Student: A tyrosine sits on one strand of this site, in a neighborhood rich in lysines and arginines. The target is bacterial small ribosomal subunit protein uS17, and the design is an 86-residue minibinder.

Target: MSESAPTTPERNARKVREGIVSSDKMDRTAVVTVTERVRHTLYNKTVQRSKRLYVHDENNELKVGDRVRVMETRPLSKLKRWRVVEVVERAR

Starting binder: DLYEEIEELREEAQQVMGLFMDTGDENLLIEYFRDMRKELSAELLRILRRFFKELYHENEEELNKNPRKKRTLKRVFRENGIDVDQ

Backbone model:
Amino acid sequence: MSESAPTTPERNARKVREGIVSSDKMDRTAVVTVTERVRHTLYNKTVQRSKRLYVHDENNELKVGDRVRVMETRPLSKLKRWRVVEVVERAR
Amino acid sequence: DLYEEIEELREEAQQVMGLFMDTGDENLLIEYFRDMRKELSAELLRILRRFFKELYHENEEELNKNPRKKRTLKRVFRENGIDVDQ
């Protein structure tokens, strides 16, 4: 058997997150809150860990409460950019 | 942990800067800095301003390709205590 070359990572540029639109008050920008699940503990209530993502919304279509899946675009620099991949569920 | 707060702030700055670079929407920056002036301690606000200054210089080549966007960014930064020429 020939030896295997080390596997080169294909690409590590795109991350996908799912969250709830928590603000739609900005022009062409929605704030999407992604909450990491913290398990219930028997001692105390779990602490929710939330992160805000600033997501481009060209047509101001997103409304507070919408569940969306967003994708990090491949960065050309250290800048992070997020775009909507799909609206998973509308609030209404 | 203060180091985690600082790293999260760095990531947030990267997101906001990236969105501005995509859209040219100065109101995004204006509202963001207004909110941060209300939310952050003086120390964290100073650190945030340093992050934006660093991001400016790291992306200056792309900014040079769009002088209007560059001028807008520098003006908003100066209004919020960030002087990239210093």
């Amino acid at each position: 058997m020939s030896e295997s070359a080390p596997t080169t990572p294909e690409r590590n540029a795109r991350k996908v997150r799912e969250g709830i639109v928590s603000s739609d008050k900005m022009d062409r920008t929605a704030v999407v809150t992604v909450t990491e699940r913290v398990r219930h503990t028997l001692y105390n209530k779990t602490v929710q860990r939330s992160k805000r993502l600033y997501v481009h919304d060209e047509n101001n279509e997103l409304k507070v409460g919408d569940r969306v899946r967003v994708m990090e675009t491949r960065p050309l620099s250290k800048l992070k950019r997020w775009r909507v991949v799909e609206v998973v569920e509308r609030a209404r | 942990d203060l180091y985690e707060e600082i790293e999260e702030l760095r990531e947030e700055a990267q997101q906001v800067m990236g969105l501005f670079m995509d859209t040219g929407d100065e109101n995004l920056l204006i509202e963001y800095f207004r909110d941060m002036r209300k939310e952050l301690s003086a120390e964290l606000l100073r650190i945030l301003r340093r992050f934006f200054k660093e991001l400016y210089h790291e992306n200056e080549e792309e900014l040079n390709k769009n002088p209007r966007k560059k001028r807008t960014l520098k003006r908003v930064f100066r209004e919020n205590g960030i002087d990239v020429d210093q």

Tutor: That tyrosine is the target's Y54. All structures and binding outcomes here are computed from predicted complexes, not measured. Each step mutates the parent sequence, meaning the best binder so far.

Student: What does Y32F do?

Tutor: Predicted binding is weaker. Binder Y32, on helix 2, rests against target Y54. Phenylalanine keeps the ring, so the missing hydroxyl may matter, but the variant cannot be placed reliably enough to show how.

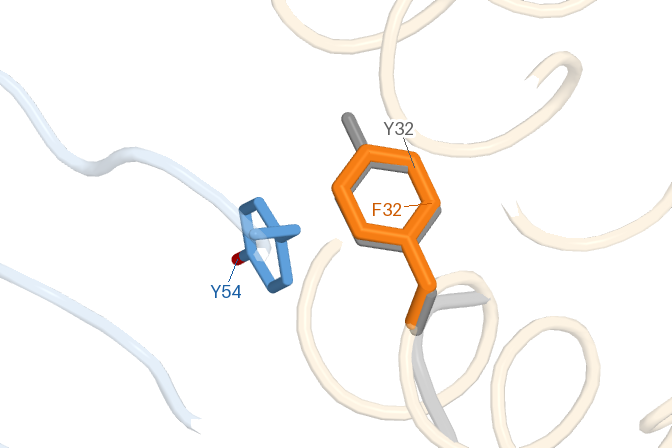
Y32F overlaid on the parent's pose near target Y54, with the old side chain gray, the new one orange and target residues blue. In every panel, a dashed line is a polar contact in that particular model; only those that persist from model to model count as bonds in the text.

Student: And Q15I/E58D?

Tutor: It is far inferior by the score. Binder Q15, on helix 1, touches target L53 and W82 and hydrogen-bonds to the Y54 backbone, which an isoleucine side chain cannot do. Binder E58, on helix 3, forms a salt bridge with target K78, and aspartate has less reach. With the pose uncertain, either could be responsible.

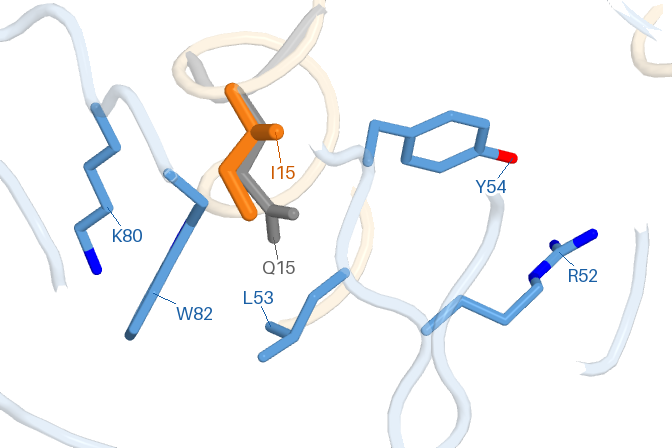
Q15I overlaid on the parent's pose near target L53, Y54 and W82.

Student: How does L55Y/E58I fare?

Tutor: It underperforms in silico. Binder L55, on helix 3, only grazes target K78 and L79. Tyrosine adds bulk there, while isoleucine at 58 removes the charge that pairs with K78. No dependable pose emerges, and the effects cannot be separated.

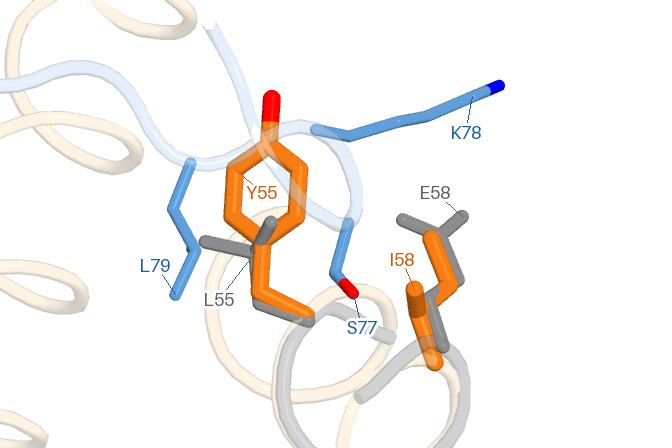
L55Y/E58I beside target S77, K78 and L79.

Student: What about N59W?

Tutor: It is inferior by the score. Binder N59, also on helix 3, lies against target L79. Tryptophan could suit a leucine chemically, so size may be the problem, though the model is too uncertain to show crowding.

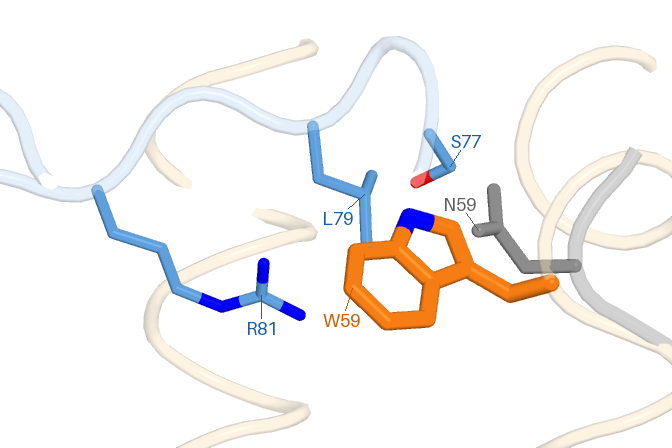
N59W overlaid on the parent's pose near target S77, L79 and R81.

Student: What happens with E11Q?

Tutor: Predicted binding weakens. Binder E11, on helix 1, makes a salt bridge with target K80. Glutamine is similar in shape but neutral, which points to the charge, even without a trustworthy pose.

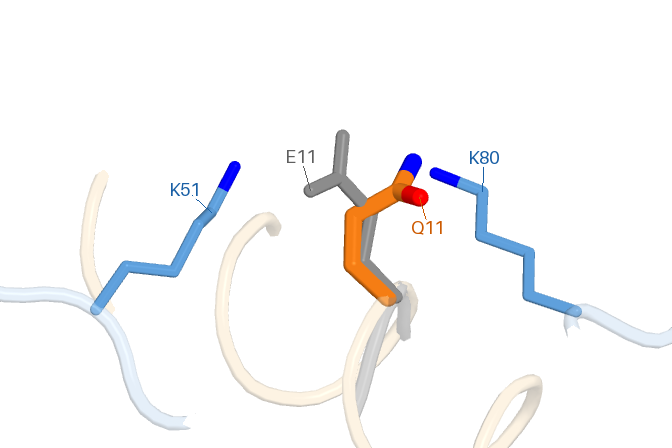
E11Q overlaid on the parent's pose near target K51 and K80.

Student: And Q14L/L28K?

Tutor: The pair underperforms badly in silico. Binder Q14, on helix 1, contacts target K78 and K80, with a backbone-to-backbone hydrogen bond to K80. Binder L28, on helix 2, leans on target T29. Leucine removes a polar group beside lysines, and the new lysine brings positive charge to a basic site. Both are plausible costs, but the binding arrangement is unresolved.

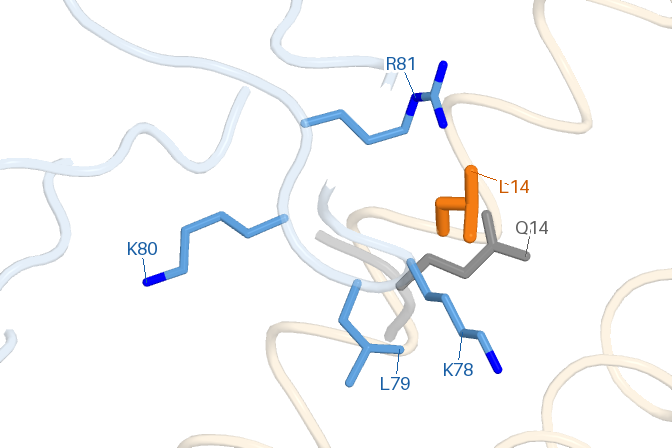
Q14L beside target K78, L79, K80 and R81.

Student: What comes of V16L/E39L?

Tutor: Predicted binding is weaker. Binder V16, on helix 1, sits against target Y54, and E39, on helix 2, pairs with target R52. One leucine changes the shape facing the ring, and the other cannot form a salt bridge. Lacking a firm pose, we cannot apportion the loss.

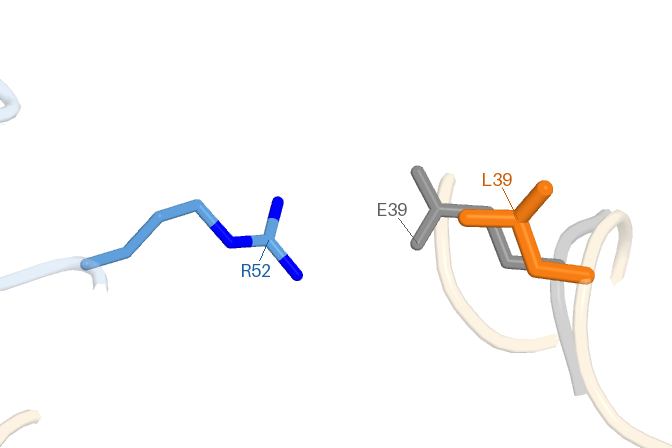
E39L overlaid on the parent's pose near target R52.

Student: How about G18S/L19R?

Tutor: By the score, it is much inferior. On helix 1, binder G18 hydrogen-bonds through its backbone to target R81, and L19 nestles among target T29, Y54 and H56. Serine might obstruct that close approach, or arginine might put a charge where a hydrophobic group fits. The prediction settles on no clear pose.

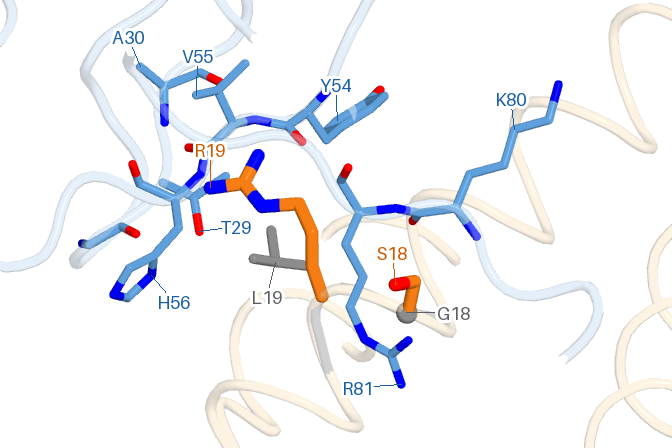
G18S/L19R overlaid on the parent's pose near target T29, Y54, H56 and R81.

Student: And V16P/E39L?

Tutor: Predicted binding is far weaker, and the placement doubtful. The salt bridge to target R52 is again impossible, but V16L/E39L shares that change, so the steeper drop points to proline. Lacking a backbone NH, it probably distorts helix 1 where it meets target Y54.

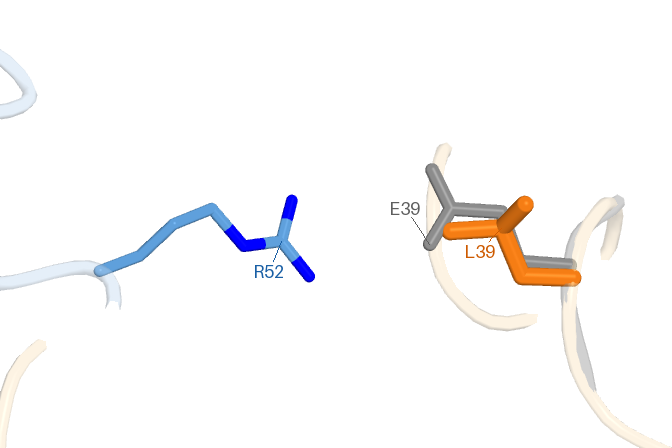
E39L overlaid on the parent's pose beside target R52.

Student: What does M17W give?

Tutor: A variant that underperforms in silico. Binder M17, on helix 1, lies along target L79. A flexible methionine may adapt to that leucine better than a broad, rigid ring, though no reliable pose confirms it.

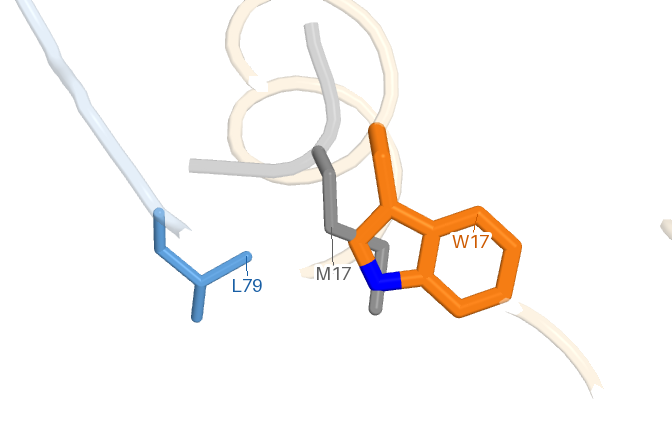
M17W beside target L79.

Student: What about E11R/L55M?

Tutor: It is far inferior by the score. Arginine puts a positive charge where binder E11 pairs with target K80, so repulsion is plausible. Methionine alters only a glancing contact with target K78 and L79, but with the pose undetermined it cannot be cleared.

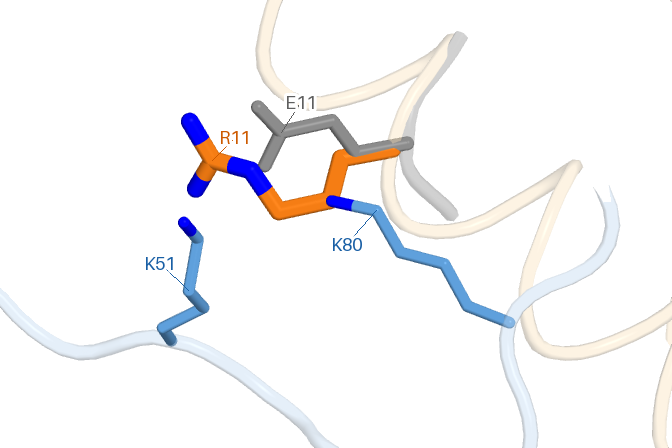
E11R overlaid on the parent's pose near target K51 and K80.

Student: And Q15D?

Tutor: Predicted binding is weaker, with no convincing placement. Aspartate is shorter than glutamine and lacks its amide, so it may miss both the target's Y54 backbone and the L53 and W82 surface. A basic target does not necessarily welcome an acid everywhere.

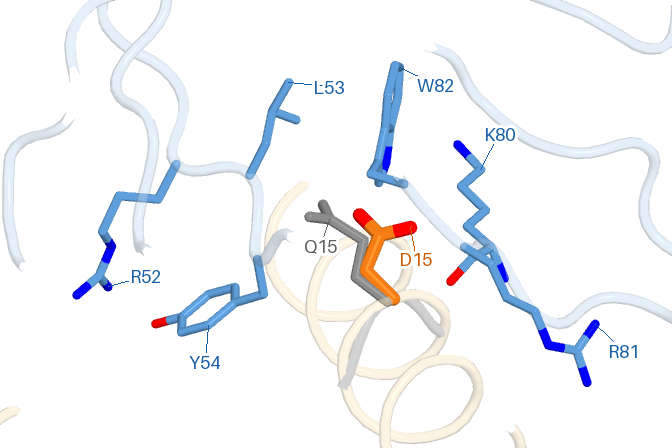
Q15D overlaid on the parent's pose near target L53, Y54 and W82.

Student: How does E11K do?

Tutor: It underperforms in silico. The pose is again uncertain, but lysine would face target K80 with a like charge. Glutamine, arginine and lysine at binder position 11 all lack the acid, the simplest explanation for their shared direction.

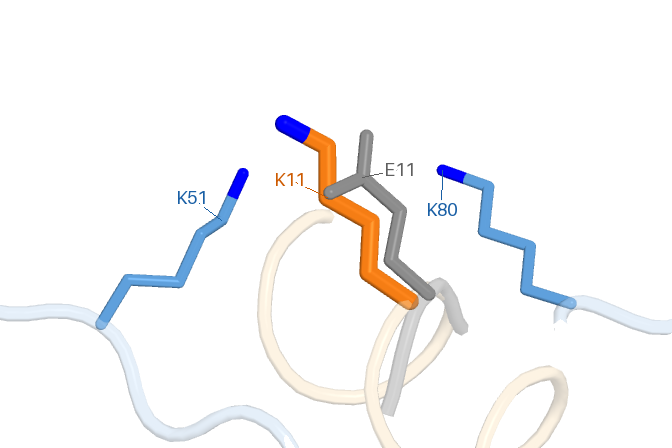
E11K overlaid on the parent's pose near target K51 and K80.

Student: What happens with D25S?

Tutor: Predicted binding is much stronger. Binder D25, in the loop between helices 1 and 2, sits close to target D27, acid against acid. Serine instead touches D27 and hydrogen-bonds to it, apparently turning repulsion into attraction. Elsewhere, binder Q15 gains contact with target K80, binder T23 with target R28, and binder L28 with target M26. The D25S variant becomes the parent sequence.

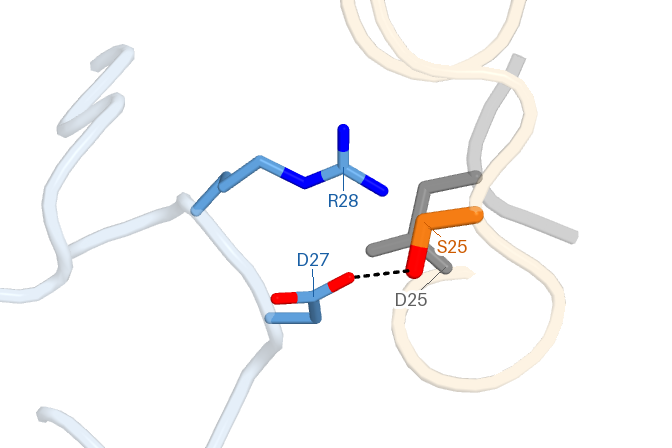
D25S beside target D27 and R28.

Student: And L19I/R34K on that parent?

Tutor: It outperforms the parent in silico. Binder I19 keeps leucine's contacts with target T29, Y54 and H56 and adds V55, so its earlier branching may fit this surface better. Binder position 34, on helix 2, has no consistent target contact as arginine or lysine. That suggests L19I matters more, but neither is tested alone. Both carry forward.

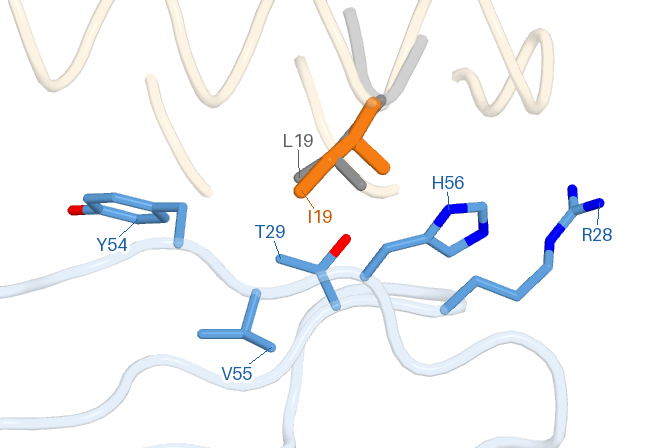
L19I among target T29, Y54, V55 and H56.

Student: What does Y32F do in this background?

Tutor: Predicted binding is far weaker. Binder Y32 now touches target M26 and Y54, whereas phenylalanine keeps only Y54. Binder G18 loses its hydrogen bond to target R81, and I19 loses target T29 and V55. There are gains too: binder E12 hydrogen-bonds to target Y54, while binder Q15 touches Y54 and hydrogen-bonds to W82. The hydroxyl may help seat the binder, although the contacts do not show how.

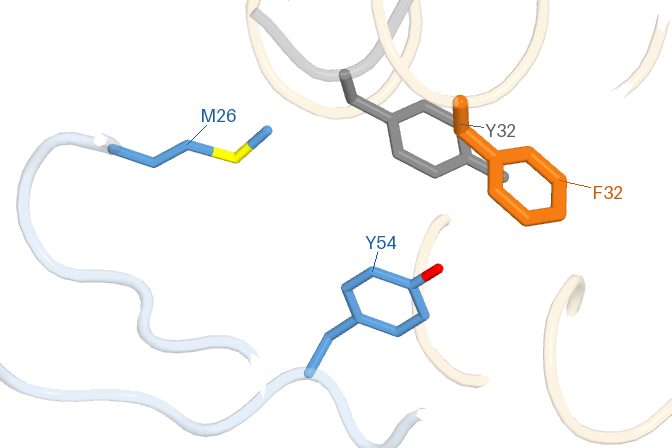
Y32F beside target M26 and Y54.

Student: Which design is best overall?

Tutor: The one carrying L19I/D25S/R34K. It is far superior to the start by the score, and its predicted interface is confident.

Final binder: DLYEEIEELREEAQQVMGIFMDTGSENLLIEYFKDMRKELSAELLRILRRFFKELYHENEEELNKNPRKKRTLKRVFRENGIDVDQ

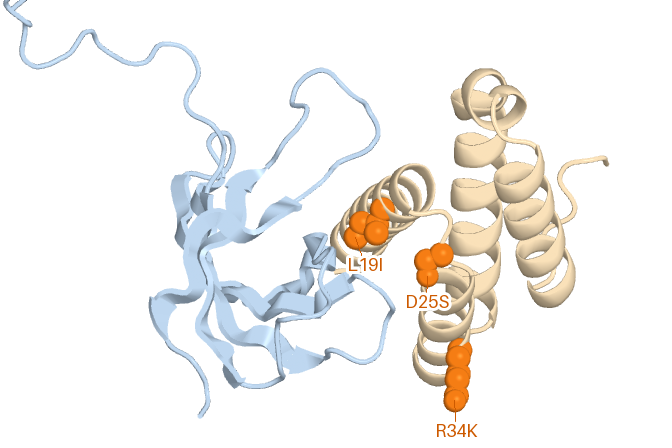
The final complex, with the target pale blue, the binder pale orange and side chains that differ from the start as orange spheres.

Student: So what does this target want from a binder?

Tutor: The predictions favor an intact helix 1 with compact hydrophobic side chains, V16 and I19, against target Y54, joined by tyrosine at binder position 32. They favor glutamine at 15 to reach the Y54 backbone, and retain G18 beside target R81 and M17 and N59 beside target L79.

Around that center, the modelled binder pairs acids with target bases: E11 now with K51, E12 and E39 with R52, D22 with R81, D35 with K25, and E58 with K78. Of these, only E11 is tested alone. Opposite target D27, the predictions instead favor a small, neutral hydrogen-bonding residue, serine at binder position 25.

They argue against an acid at 25 or 15, a neutral or positive replacement at 11, proline within helix 1, tryptophan at 17 or 59, and removing the hydroxyl at 32.